Holding on to LptB, the ATP-binding protein of the bacterial lipopolysaccharide export system, is a problem of mixed chemistry. Its helices and loops put greasy side chains beside charged ones, and a binder has to cover the former without leaving the latter buried and unpaired.

The target sequence is: MSGTALSIRGLTKRFGGLTAVDHVDLDLVSGKLNAIIGPNGAGKTTLFNLISGIIRADEGAVLFEGKDVAQAKPHQIVAAGISRTLQIKSVFSGLSVEDNLRIAVFAHNKTFSFLRPARGFRSVTERVDELLEIVGLTRLRHRLAGTISYGDLALLELGIALANDPKLLLLDEPICGMSPNETEKTVAKIQDLAGRMNVVLIEHDMEVVFAIADDVTVMANGKVLARGKPKDIAANQEVQDVYLGAPEGDL

The binder is a nanobody, which starts as: QVQLVESGGGVVQPGRSLRLSCAASGSTDDIELMGWYRQAPGKQRELVASIFVEGDYTNYADSVKGRFTISRDNSKNTMYLQMNSLKPEDTAVYYCYALVYDDDVDDILPLVQYWGQGTQVTVSS

Modelled complex:
Amino acid sequence: MSGTALSIRGLTKRFGGLTAVDHVDLDLVSGKLNAIIGPNGAGKTTLFNLISGIIRADEGAVLFEGKDVAQAKPHQIVAAGISRTLQIKSVFSGLSVEDNLRIAVFAHNKTFSFLRPARGFRSVTERVDELLEIVGLTRLRHRLAGTISYGDLALLELGIALANDPKLLLLDEPICGMSPNETEKTVAKIQDLAGRMNVVLIEHDMEVVFAIADDVTVMANGKVLARGKPKDIAANQEVQDVYLGAPEGDL
Amino acid sequence: QVQLVESGGGVVQPGRSLRLSCAASGSTDDIELMGWYRQAPGKQRELVASIFVEGDYTNYADSVKGRFTISRDNSKNTMYLQMNSLKPEDTAVYYCYALVYDDDVDDILPLVQYWGQGTQVTVSS
């Protein structure tokens, strides 16, 4: 097998006269923590929206396990094994932490089809208990999701994305807005998950990404600007120029 | 489409009981969860109780635990809320709620929310 978790070929998305993702070619490495970084407006979120089926590409392909999923609907992409932290809906703030996880497990297991109602319920309960343990929210299981801290809400979103045992997990700015303690806890969970499945994250803050990522892709103006190991990206002058906006007289 | 119709609201004295009903009709086979929310004047809508259609798992807000009981009659697609030992603080419009699976929704959680029209519960001394 190649070492490729996801293969993106000529992927393009336009919004009117703006080309938000512009003929992107990218292979995301299997068995490694992949990061995609870049300044605001670089096309990172649009790229994740294309991969997760939230929007449809105008051109190109997204190859996952030999199948092009670029035109698939979100639930088909989830069924194929690609999950993402929430981007369309908030968690159900009026339901408990555990009920949010239970809903996600039911929705992904398709237990609504009446194929396995009683056994599905017991298996659903065991899966919810497992997810609570994985994300470290067992103590908060009865709390309403709208009452927990921002960092714990991010862990709940992670648990929802894990509900169907994904093969590839997409994390959209998973540490944005966190305290140092929340960041440390969340980063440890991300690293643990990266040891068990393929993980790709987007962030715009280079320091945390460089500490944990194995492979870094930099986007600018809807295109891939550079790719490499964290040390090589940190030393890349074109990357520095994009983040600083040039001129860079302080070097 | 799912339609939810509440009944059983009214005016009662503190310490008394009421029983709310919510009848579901339409495409009810895909309902995953039903529940009751309430909204007091000037406050946000809050969960009161929920029940999963498959199995007997229920969940209650802390403020109503031990006083309220949610139940379901699967044969009639009807959900009930038995409200005992009512307090003035329980005064609110009570809404029936359902989460329904719909695989035509472009979302990683293909669920659609449905709400009833609401029924007034007033607990006054």

Residues are numbered sequentially along each chain, not by an antibody scheme. All structures and binding changes here are computed, and none was measured in the lab.

The first trial applies Y57F+D103E, in the binder's CDR2 and CDR3 loops. The starting design has no reliable pose, so neither old residue has known contacts. Computed against that design, the pair is strongly positive for binding and is carried forward. F57 rests against target R102, while E103 only grazes target H75. A phenyl ring suits the flat face and aliphatic stem of arginine, but these contacts do not explain so large a gain or show which mutation delivers it.

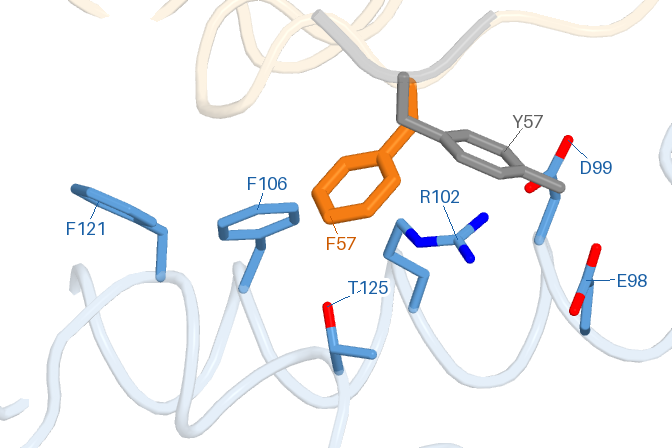
Y57F near target D99, R102 and F106, with the old side chain gray, the new one orange and target residues blue. In every panel, a dashed line is a polar contact in that particular model; only those that persist from model to model count as bonds in the text.

Next comes E32L+I108P. Binder E32, in CDR1, lies against target F106, and I108, in CDR3, against target V78, R84 and L86. Predicted binding is far better than that of the best design so far, and both mutations are kept. L32 reaches target F106, A107 and K110, and P108 sits on P74. Leucine probably suits this largely nonpolar patch better than a carboxylate does, and proline may stiffen CDR3, though their effects are not separated.

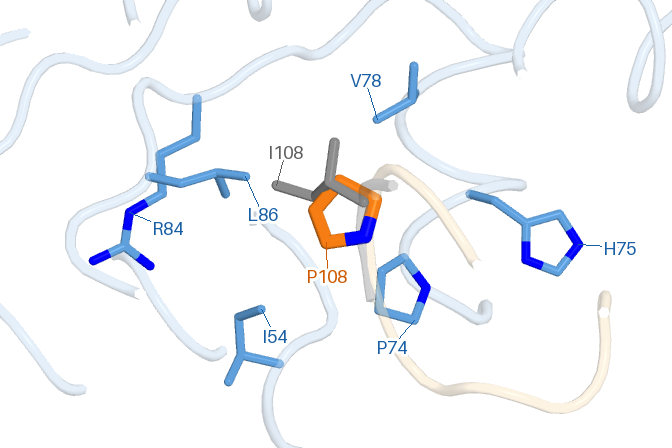
I108P with target P74, V78, R84 and L86.

L32I+V105S changes the leucine on target F106, A107 and K110, along with a CDR3 valine that skims target H75. Predicted affinity holds steady, so the best design so far stands. I32 keeps F106 and A107, S105 forms a backbone hydrogen bond with H75, and binder L111 gains A107. Losses elsewhere, including the salt bridge from binder D106 to target R56, may cancel these gains.

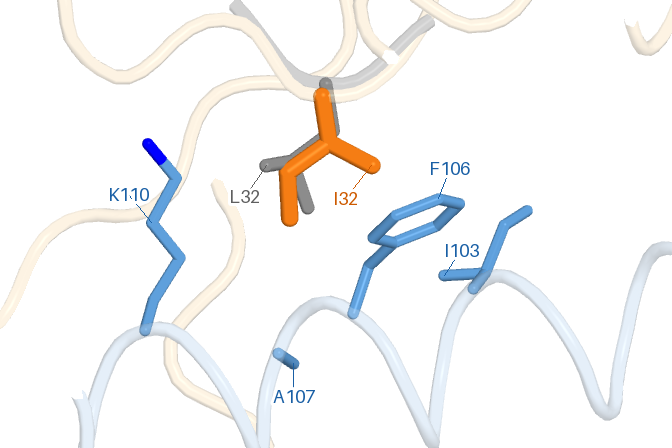
L32I with target F106, A107 and K110.

In F57R+P108V, the outgoing phenylalanine lies on target R102 and F106, and the proline on target P74. The modelled variant seems no different as a binder and is not adopted. R57 still leans on R102 and forms salt bridges with target E98 and D99, which plausibly offset repulsion from R102 and the loss of F106. V108 shifts to target L86.

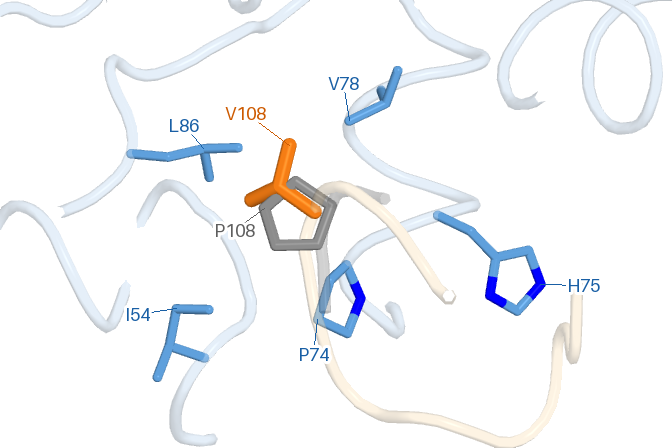
P108V with target P74, H75 and L86.

F52L+N59D alters CDR2, where F52 spans target D99, R102, I103 and F106, and N59 hydrogen-bonds to D99. With these mutations, binding should weaken sharply. L52 keeps only R102 and F106, and binder F57 slips off F106. D59 also sets a negative charge beside D99, so poorer packing and repulsion are both likely causes.

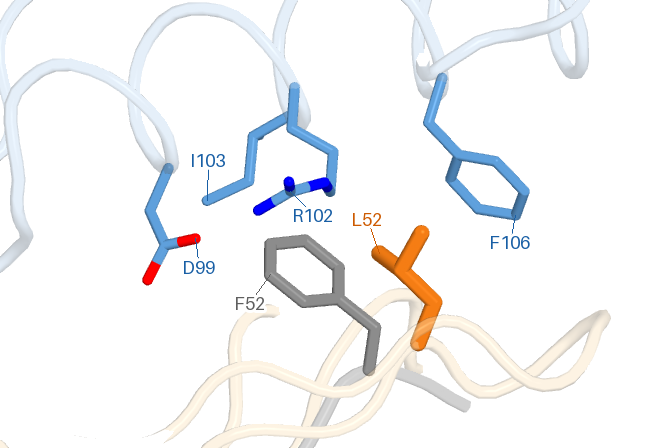
F52L with target D99, R102, I103 and F106.

D29E+F52L replaces the same ring, together with a CDR1 aspartate that makes a backbone hydrogen bond with target K110. Computed against the best design so far, this is strongly negative for binding. E29 preserves that bond, but L52 again gives up D99 and I103, while binder F57 loses F106 and Y101 loses A107. Suspicion therefore falls on the missing ring.

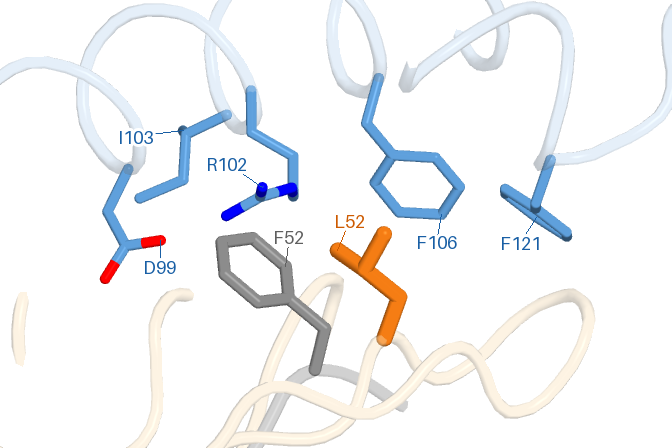
F52L amid target D99, R102, I103, F106 and F121.

F52L+L111I pairs that substitution with one at a CDR3 leucine resting on target F92. Predicted binding is worse than that of the best design so far. L52 now touches R102 and I103 but not D99 or F106. I111 adds target A107, and binder L32 and L33 reach I103, which may soften the loss.

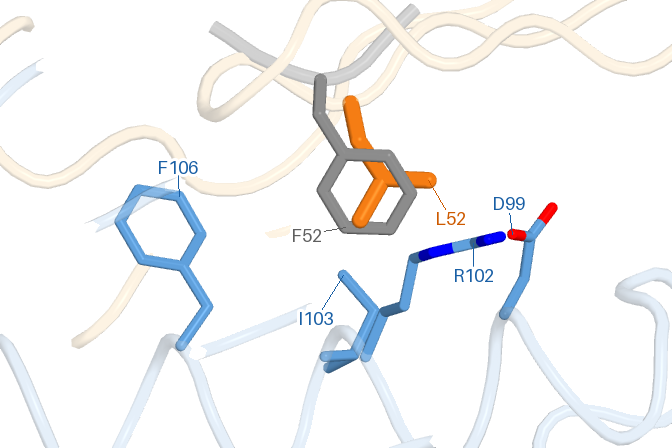
F52L beside target D99, R102, I103 and F106.

D30G+F52M exchanges the ring for methionine and removes a CDR1 aspartate that forms a salt bridge with target K110. Predicted affinity falls steeply. M52 covers R102, I103 and F106 but misses D99, G30 hardly reaches K110, and binder Y101 loses K110 too. A flexible chain may be a poor substitute for a flat ring, though the lost charge pair could matter as much.

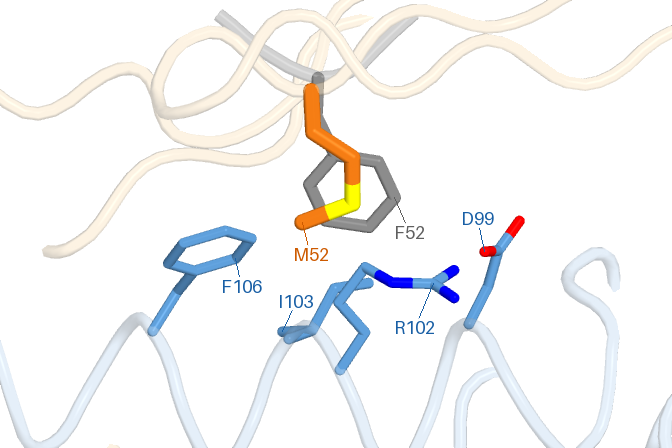
F52M with target D99, R102, I103 and F106.

L33I+L111V involves a CDR1 leucine with no lasting target contact and the leucine on target F92. The modelled variant appears to be a weaker binder. I33 gains target I103 and V111 retains F92, yet binder L32, F57 and P110 lose A107, F106 and H75 respectively. Branching close to the backbone may nudge the loops out of position.

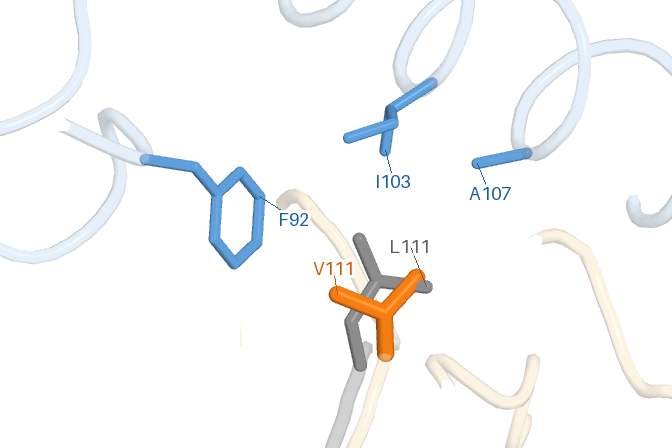
L111V with target F92, I103 and A107.

D30Y+F57V replaces the aspartate paired with target K110 and the ring on target R102 and F106. Binding should weaken greatly. Y30 finds target F112, but the salt bridge is gone, as are the hydrogen bonds from binder D29 to K110 and Y101 to T111. V57 touches only R102, and presumably lacks both the reach of phenylalanine and the compensating charge pairs of arginine.

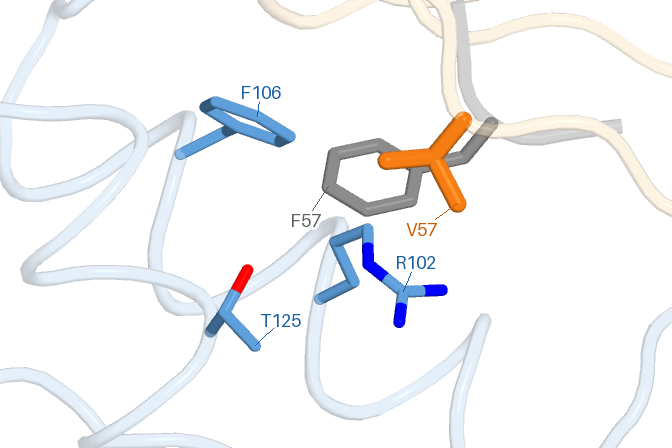
F57V with target R102, F106 and T125.

Y97H+Y101D changes CDR3, where Y97 brushes target F92, and Y101 lies on target A107 and K110 while hydrogen-bonding to T111. The computed effect on binding is strongly negative. H97 makes no persistent contact, and D101 has just a salt bridge with K110. An exposed charge pair probably cannot repay the loss of tyrosine's packing and hydrogen bond.

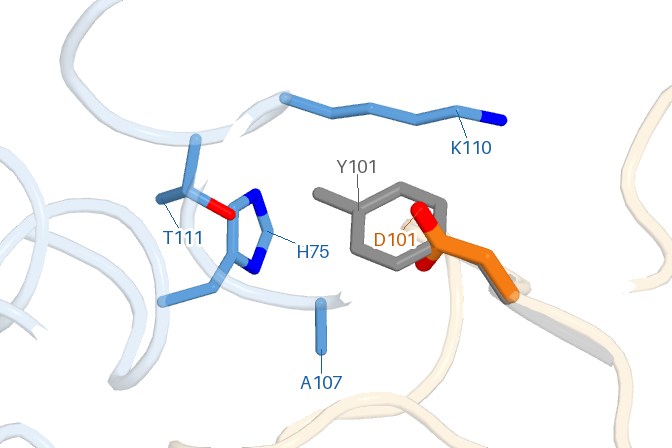
Y101D with target A107, K110 and T111.

L99F+Y101S swaps the same tyrosine and a CDR3 leucine that touches target F92 and I103. Predicted binding is worse than that of the best design so far. F99 adds target L95, but binder Q113 leaves F92, and S101 keeps only K110. Serine seems too short to bridge A107 and T111, and any benefit from F99 is masked.

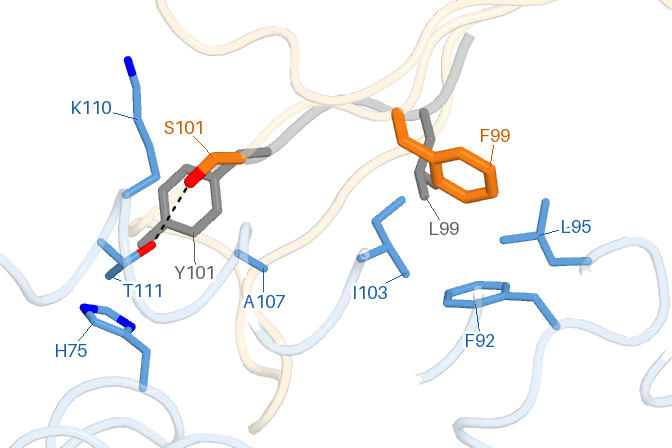
L99F+Y101S with target F92, L95, I103, A107, K110 and T111.

F52R+P110T replaces the ring spanning target D99, R102, I103 and F106, and a CDR3 proline on target H75. Predicted affinity drops a long way. No reliable pose emerges, so there are no contacts to interpret. Arginine might be repelled by R102 or sit badly among nonpolar neighbors, and threonine might loosen CDR3.

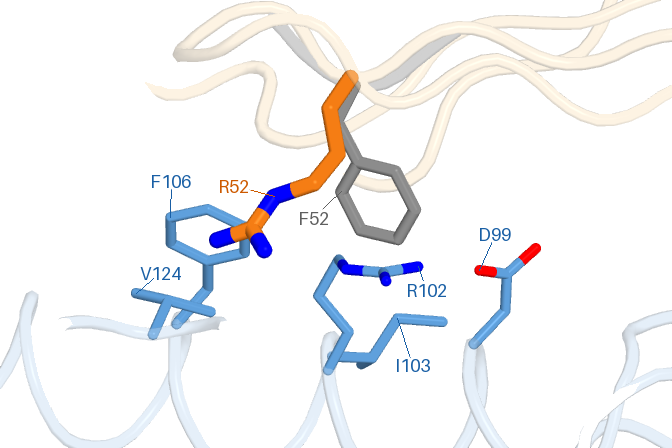
F52R, laid onto the earlier design's pose, with target D99, R102, I103 and F106.

E103D+P110L restores the original aspartate where E103 grazes target K73 and H75, and again replaces the proline on H75. In the model, this variant looks a much weaker binder. L110 still meets H75 and D103 skims it, but binder L109 moves from target A104 to A107, L111 leaves F92, and L32 leaves K110. This rearrangement suggests that proline shapes the loop, although the shorter acid may share responsibility.

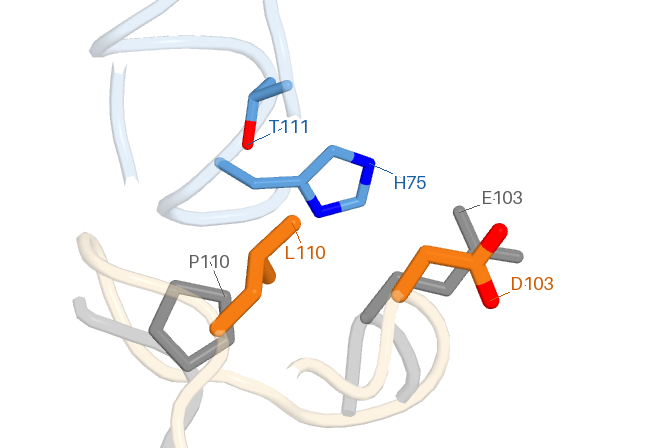
E103D+P110L with target H75 and T111.

Y101Q+D106M changes the tyrosine on target A107, K110 and T111, and a CDR3 aspartate that pairs with target R56 and touches P74. Binding is expected to weaken markedly. Q101 keeps the tyrosine's partners and adds a hydrogen bond to the A107 backbone, while M106 retains P74 but not R56. Binder L32 also loses K110, and L109 loses A104. The broken salt bridge may contribute, but it also vanished with L32I+V105S at no net predicted cost, so the missing ring remains a suspect.

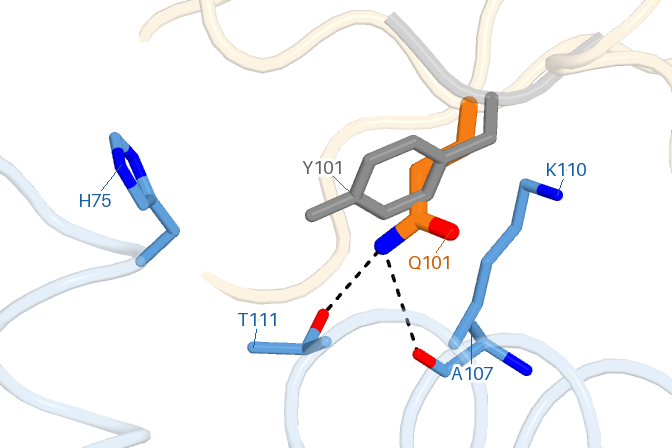
Y101Q with target A107, K110 and T111.

The best design overall carries E32L+Y57F+D103E+I108P. It is predicted to bind far better than the start, with moderate confidence in its interface: QVQLVESGGGVVQPGRSLRLSCAASGSTDDILLMGWYRQAPGKQRELVASIFVEGDFTNYADSVKGRFTISRDNSKNTMYLQMNSLKPEDTAVYYCYALVYDEDVDDPLPLVQYWGQGTQVTVSS

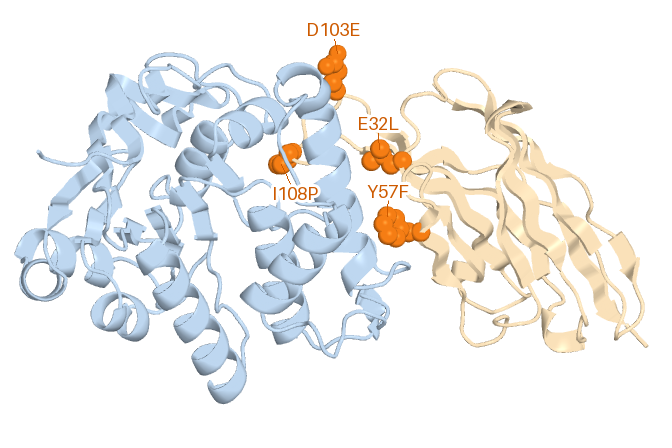
The final complex, with the target pale blue, the binder pale orange and side chains that differ from the start as orange spheres.

The predictions favor broad packing along the target helix running from D99 to T111. Binder position 52 appears to need phenylalanine across D99, R102, I103 and F106, and position 101 tyrosine against A107, K110 and T111. Position 32 suits leucine or isoleucine, and position 57 a large side chain, either phenylalanine or arginine. In CDR3, the models favor keeping L99 and L111 on target F92 and P110 on H75, while position 108 accepts proline or valine.

Around this core, the favored design sets binder acids D30, D104 and D106 against target K110, K73 and R56, and neutral N59 against target D99. The predictions argue against giving up the rings at 52 and 101, shortening 57 to valine, removing the charge at 30 or placing an acid beside D99. Because every mutation was tried with a partner, each preference is an inference, best supported at positions 52 and 101, where several different replacements all fared worse.